Q: Which sequences are we starting from?

A: The target is Rpo4, a DNA-directed RNA polymerase subunit from Thermococci: MIGRKKLEEHYITIAEAKELLERRHAEGLAENPEEPMFYEARVSLEHAERFAKLKPEQARELKEKLMGLFDWINERIAAKLVDILPEDYLDIRVIFAKEEYMPTPEEAEEIIKVS

The starting design is an 83-residue minibinder: DEEEEYLEEAEEEAEEAVEERLERSEDEDDPKNRALRRLLEALRDAFQAWRALQNFPDLQDIAESLYEQSRDLIEIIAELLAQ

Predicted complex (target, then binder):
Amino acid sequence: MIGRKKLEEHYITIAEAKELLERRHAEGLAENPEEPMFYEARVSLEHAERFAKLKPEQARELKEKLMGLFDWINERIAAKLVDILPEDYLDIRVIFAKEEYMPTPEEAEEIIKVS
Amino acid sequence: DEEEEYLEEAEEEAEEAVEERLERSEDEDDPKNRALRRLLEALRDAFQAWRALQNFPDLQDIAESLYEQSRDLIEIIAELLAQ
């Protein structure tokens, strides 16, 4: 009935997911140093680390900043913006193509500046 | 399993389509090609994170978030390629 308030949205950035996976991998090694069942997870994590643009702390900070910038940037949109890091208006247009609101060129510039 | 096969096939298709386009293009500075590279990098990372999360049953709410992000990126890529 009441008591669950935040179940419907949990939109994490890729950098935050990597942090979580790295923690889980380290915990698994501490318990079972020879455990091969984490191999696929470890390989995927190493690949992502080579191409991740932001550290987890930076991603969280940017996500919060973007959500505060405009009312129509919710957590889902902010996470997408952090994961892509748009550089020009075309990036903004494609990111928002299926959203209910399309930023104006001026609003898009503000998003790019924050990024 | 059915979601896993769907996402794996869709990610592979998107990756191949982008790579083929970038191989045929001679202009690395074209804004569309730059956008496609950024989108593909994000897709690869989201997909790999989602795949790794399958090993942790207690993290499935997070895995669903990355699944949705991966699907969204695949659709964005497809739409940009169609332009």
């Amino acid at each position: 009935m009441i008591g669950r308030k935040k179940l419907e949205e949990h939109y994490i950035t890729i950098a935050e997911a990597k942090e979580l996976l790295e923690r889980r991998h380290a915990e698994g090694l501490a318990e079972n140093p020879e455990e091969p069942m984490f191999y696929e997870a470890r390989v995927s994590l190493e690949h992502a680390e080579r191409f991740a643009k932001l550290k987890p702390e930076q991603a969280r900070e940017l996500k919060e900043k973007l959500m505060g910038l405009f009312d129509w940037i919710n957590e889902r949109i902010a996470a997408k913006l952090v994961d892509i890091l748009p550089e020009d208006y075309l990036d903004i247009r494609v990111i928002f193509a299926k959203e209910e609101y399309m930023p104006t060129p001026e609003e898009a510039e503000e998003i790019i500046k924050v990024s | 399993d059915e979601e896993e096969e769907y996402l794996e096939e869709a990610e592979e298709e998107a990756e191949e389509a982008v790579e083929e386009r970038l191989e045929r293009s001679e202009d690395e500075d074209d804004p569309k090609n730059r956008a496609l590279r950024r989108l593909l990098e994000a897709l690869r990372d989201a997909f790999q994170a989602w795949r790794a999360l399958q090993n942790f049953p207690d993290l499935q709410d997070i895995a669903e978030s990355l699944y949705e992000q991966s699907r969204d990126l695949i659709e964005i890529i497809a739409e940009l390629l169609a332009q």

Q: Where do they meet?

A: The binder's second and third helices, with their connecting loop, cover a mostly helical target surface. Its hydrophobic residues Ile14, Leu21, Ile84 and Val94 lie among charged ones such as Arg24, Lys80 and Asp91. All structures and effects here are computed predictions, not measurements. Each variant changes the binder and is compared with the reference, the best design so far.

Q: What does methionine in place of Ala42 do?

A: Computed binding goes down sharply. This second-helix alanine grazes target Ile14, Asp83 and Ile84. Methionine presses against Asp83 and contacts shift elsewhere, suggesting too little room for a long side chain.

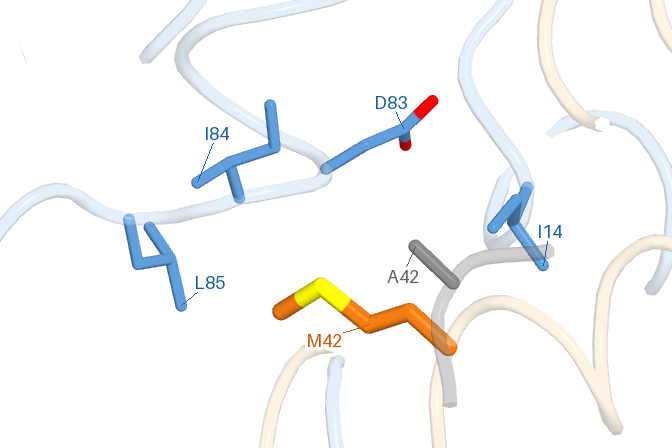
Methionine in place of Ala42 near target Ile14, Asp83 and Ile84, with the old side chain gray, the new orange and target residues blue. These views use one predicted model apiece and draw its polar contacts as dashes; the text counts only contacts that most of the models share.

Q: And glutamine in place of Arg34, with isoleucine in place of Leu53?

A: Computed binding holds steady. Glutamine gives up a salt bridge to target Asp88, which seems dispensable, while isoleucine keeps the hydrophobic contact with target Leu21.

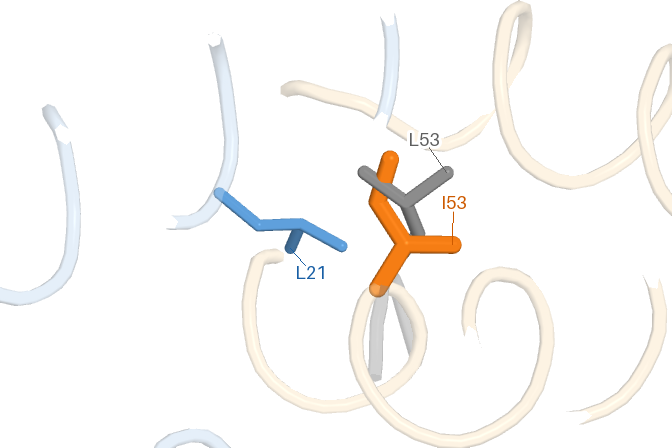
Isoleucine in place of Leu53, beside target Leu21.

Q: How about phenylalanine in place of Gln48, arginine in place of Ala49 and isoleucine in place of Leu73?

A: Computed binding goes down steeply. Gln48 hydrogen-bonds to target Ser44, Ala49 lies near target Ala17 and Leu21, and Leu73 rests on target Ile84. The variant has no reliable predicted placement, so its contacts are unknown, though arginine plausibly fits that nonpolar spot poorly.

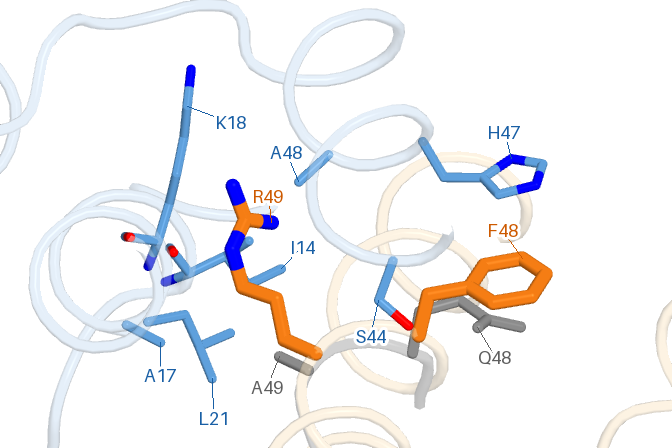
Phenylalanine in place of Gln48 and arginine in place of Ala49, near target Ala17, Leu21 and Ser44.

Q: What about glycine in place of Asp45 and valine in place of Ala49?

A: Computed binding goes up, making this the reference. Glycine removes a charge from against target Ile14, and valine packs against target Ala17. Binder Ala42 now meets target Asp83 and Ile84, and binder Arg44 meets target Phe51. The second helix may sit more snugly, through either change or both.

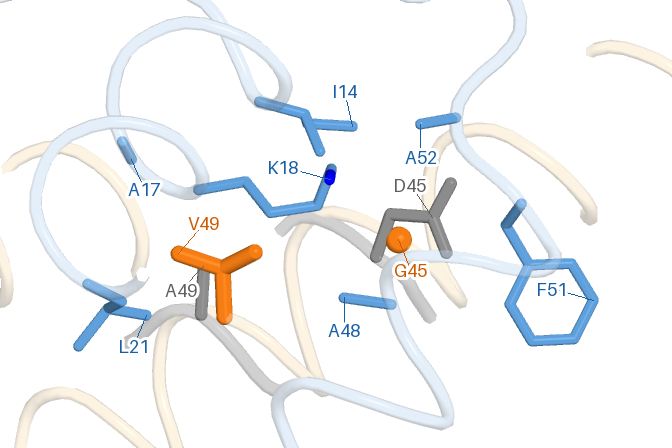
Glycine in place of Asp45 and valine in place of Ala49, near target Ile14, Ala17 and Phe51.

Q: In the third helix, what comes of leucine in place of Glu68 and phenylalanine in place of Ile76?

A: There is no real shift in computed binding. Position 68 contributes little contact either way. Ile76 touches target Val94, and the ring adds target Lys80, Ile84 and Ile95, but the wider contact brings no net gain.

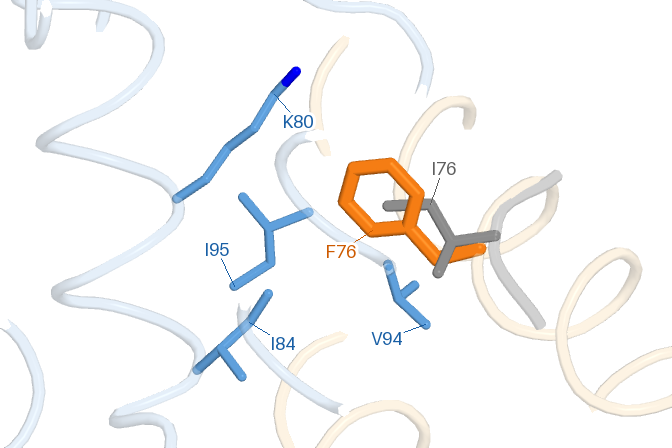
Phenylalanine in place of Ile76, among target Lys80, Ile84, Val94 and Ile95.

Q: And methionine in place of Phe56, in the loop?

A: Computed binding stays level. Methionine keeps target Leu21 and Arg24 while losing target Met37 and Ala41, so a ring seems optional.

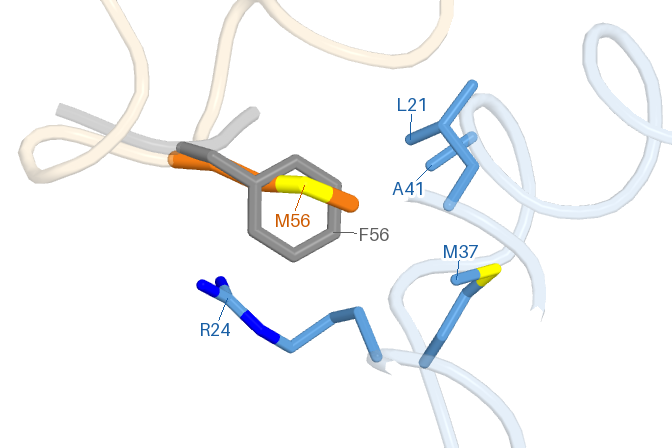
Methionine in place of Phe56, with target Leu21, Arg24, Met37 and Ala41.

Q: What does tyrosine in place of Arg44 bring?

A: It leaves computed binding about the same. Both side chains lie against target Phe51. Tyrosine also packs and hydrogen-bonds with target His47, without evident benefit.

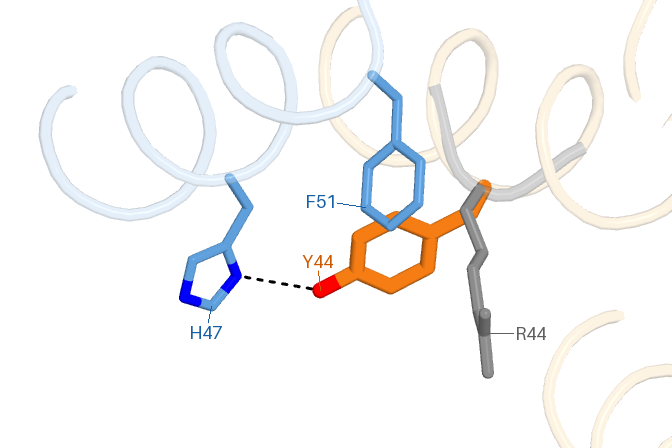
Tyrosine in place of Arg44, beside target His47 and Phe51.

Q: What of methionine in place of Arg38, arginine in place of Leu39 and glutamate in place of Ser65?

A: Computed binding goes down a long way. Methionine forfeits salt bridges to target Glu87, Asp88 and Asp91. The new arginine reaches Asp91 and nearby backbone but loses leucine's packing on target Ile84. Glutamate drops serine's hydrogen bond to the backbone of target His10. Any of these losses could matter.

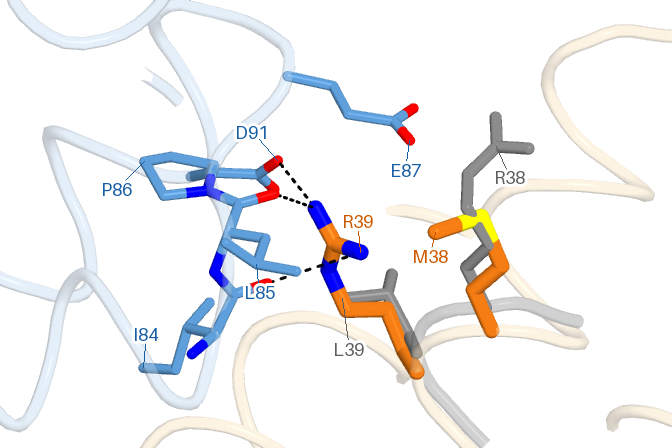
Methionine in place of Arg38 and arginine in place of Leu39, near target Ile84, Glu87 and Asp91, with the old binder overlaid on the new pose.

Q: And glutamine in place of Glu41, phenylalanine in place of Gln69 and serine in place of Leu80?

A: Here computed binding goes down. Glutamine touches target Phe51 but loses the salt bridge to target Lys53. Phenylalanine trades a hydrogen bond to the backbone of target Ile12 for packing on target Lys80 and Asp83, charged neighbors that may suit it poorly. Serine scarcely reaches target Val94, which leucine covers.

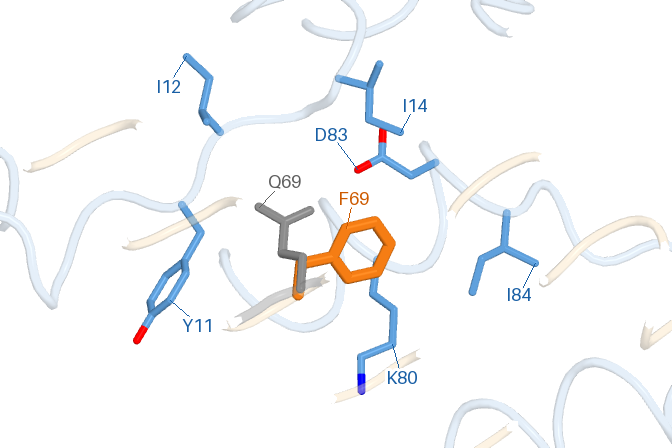
Phenylalanine in place of Gln69, near target Ile12, Lys80 and Asp83.

Q: How do arginine in place of Lys32, threonine in place of Ile62 and arginine in place of Asp72 fare?

A: Together they send computed binding down. Arg32 gains contact with target Leu90, and Thr62 still touches target Ile12, though it is more polar. Position 72 swaps a salt bridge with target Lys80 for a like charge beside target Arg76, a plausible cost.

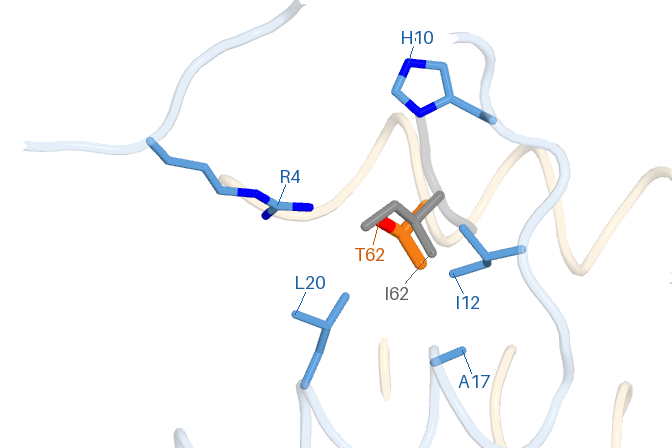
Threonine in place of Ile62, near target Ile12, Ala17 and Leu20.

Q: What about proline in place of Leu39, isoleucine in place of Leu53 and histidine in place of Asp72?

A: Computed binding goes down heavily. Proline loses target Ile84 and may distort the helix, while histidine touches target Lys80 without the salt bridge. Isoleucine keeps target Leu21 and is tolerated in an earlier variant, making it the least likely cause.

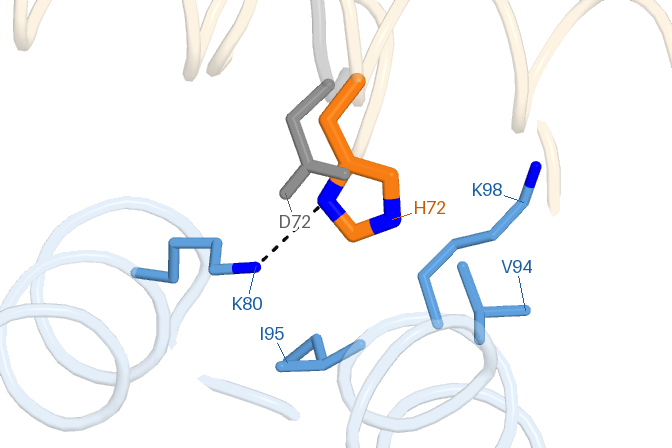
Histidine in place of Asp72, near target Lys80, Val94 and Lys98.

Q: And tyrosine in place of Phe56, glutamine in place of Ser65 and arginine in place of Gln69?

A: Computed binding goes up, and all three join the reference. Tyrosine retains target Leu21 and Arg24. Glutamine, longer than serine, hydrogen-bonds to the backbone of target Ile12 as well as His10. Arginine keeps position 69's bond to Ile12 and adds a salt bridge to target Asp83. These polar links may explain the gain, though no change is isolated.

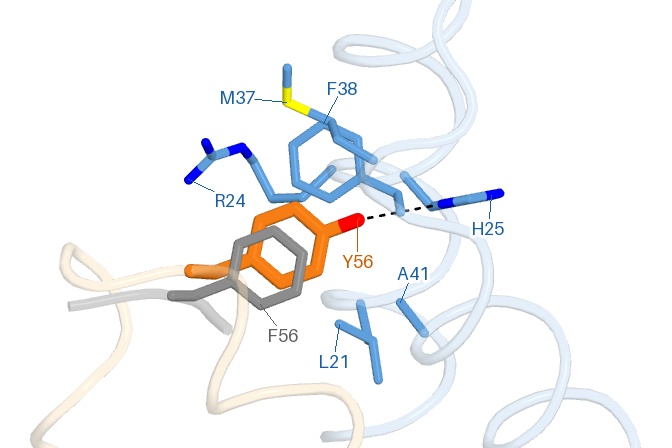
Tyrosine in place of Phe56, near target Leu21, Arg24 and Phe38.

Q: What follows from leucine in place of Lys32, lysine in place of Leu39 and proline in place of Leu59?

A: Computed binding goes down by a wide margin. Position 32 has little contact to lose. Lys39 still touches target Ile84 and pairs with target Glu87 and Asp91, but binder Arg38 loses Asp91, perhaps through competition. Proline may reshape the loop, since both position 59 and binder Asp58 let go of target Arg24.

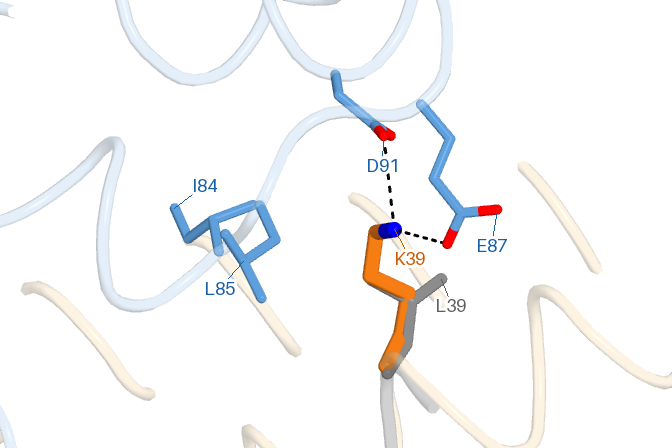
Lysine in place of Leu39, near target Ile84, Glu87 and Asp91, with the old binder overlaid on the new pose.

Q: What does arginine in place of Glu41 do?

A: With it, computed binding goes up, and it enters the reference. Glutamate's salt bridge to target Lys53 becomes a pairing of like charges. However, arginine packs against Lys53, keeps target Phe51 and hydrogen-bonds to the backbone of target Ile84, which apparently outweighs the repulsion.

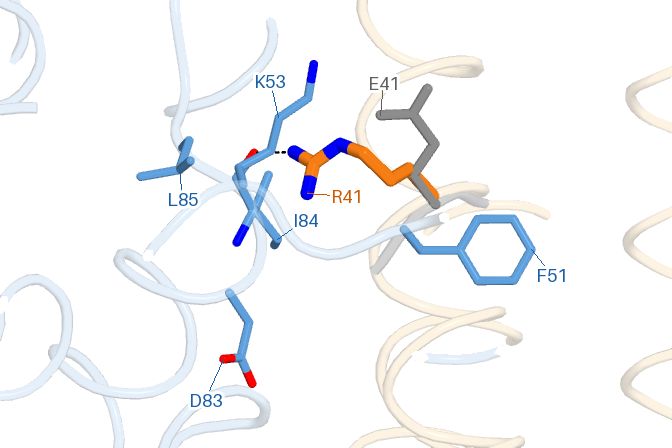
Arginine in place of Glu41, among target Phe51, Lys53 and Ile84.

Q: How about leucine in place of Pro31 and tyrosine in place of Lys32?

A: Computed binding hardly moves. Like proline, leucine only brushes target Asp88 and Leu90. Tyrosine makes firmer contact with Leu90, but this edge of the site seems to offer little.

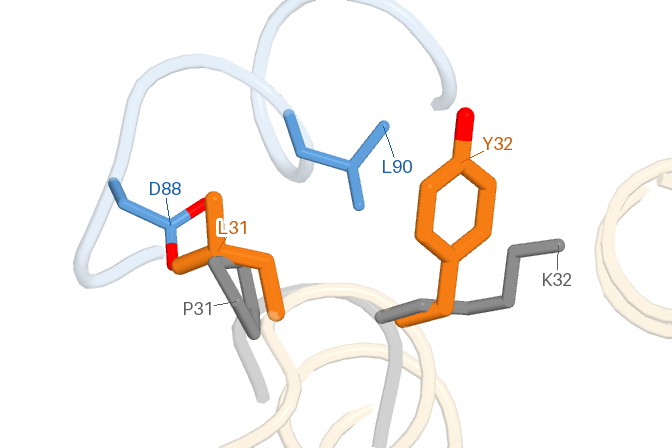
Leucine in place of Pro31 and tyrosine in place of Lys32, near target Asp88 and Leu90.

Q: And alanine in place of Pro31, with leucine in place of Glu79?

A: The pair leaves computed binding essentially unchanged. Alanine stays peripheral, and leucine gives up a salt bridge to target Lys98 at no apparent cost.

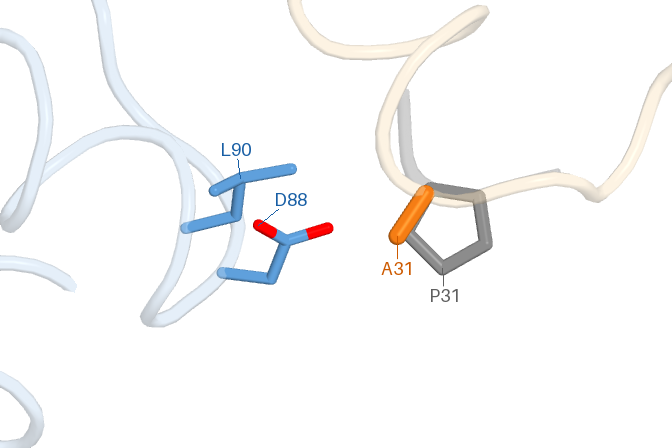
Alanine in place of Pro31, near target Asp88 and Leu90.

Q: Which design is best overall?

A: The one carrying Arg41, Gly45, Val49, Tyr56, Gln65 and Arg69. Its computed binding is far above the start's, and its interface is confidently predicted: DEEEEYLEEAEEEAEEAVEERLERSEDEDDPKNRALRRLLRALRGAFQVWRALQNYPDLQDIAEQLYERSRDLIEIIAELLAQ

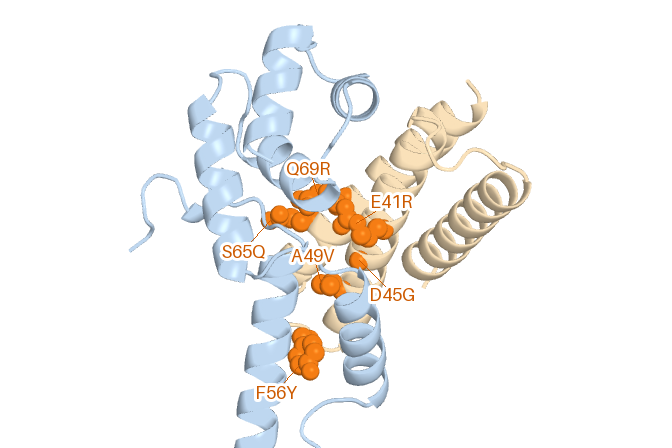
The final complex, with the target pale blue, the binder pale orange and side chains that differ from the start as orange spheres.

Q: What does this target want from a binder?

A: The predictions favor compact residues in the middle of the second helix: alanine at 42, and glycine at 45 paired with valine at 49. Hydrophobic side chains cover target Ile84 from binder positions 39 and 73, and target Leu21 from 53 and 56, where some variation is tolerated. Long hydrogen-bond donors at 41, 65 and 69 reach the target's backbone, with the clearest evidence for Arg41. Binder Arg38 faces the target's acidic patch, while binder Asp58 and Asp72 pair with target Arg24 and Lys80.

The predictions argue against methionine at 42 and, less certainly because the changes come in groups, against arginine at 49, proline at 59, or replacing Arg38, Leu39 or Asp72. Extra contact at 32, 44 or 76 brings no predicted gain in these variants.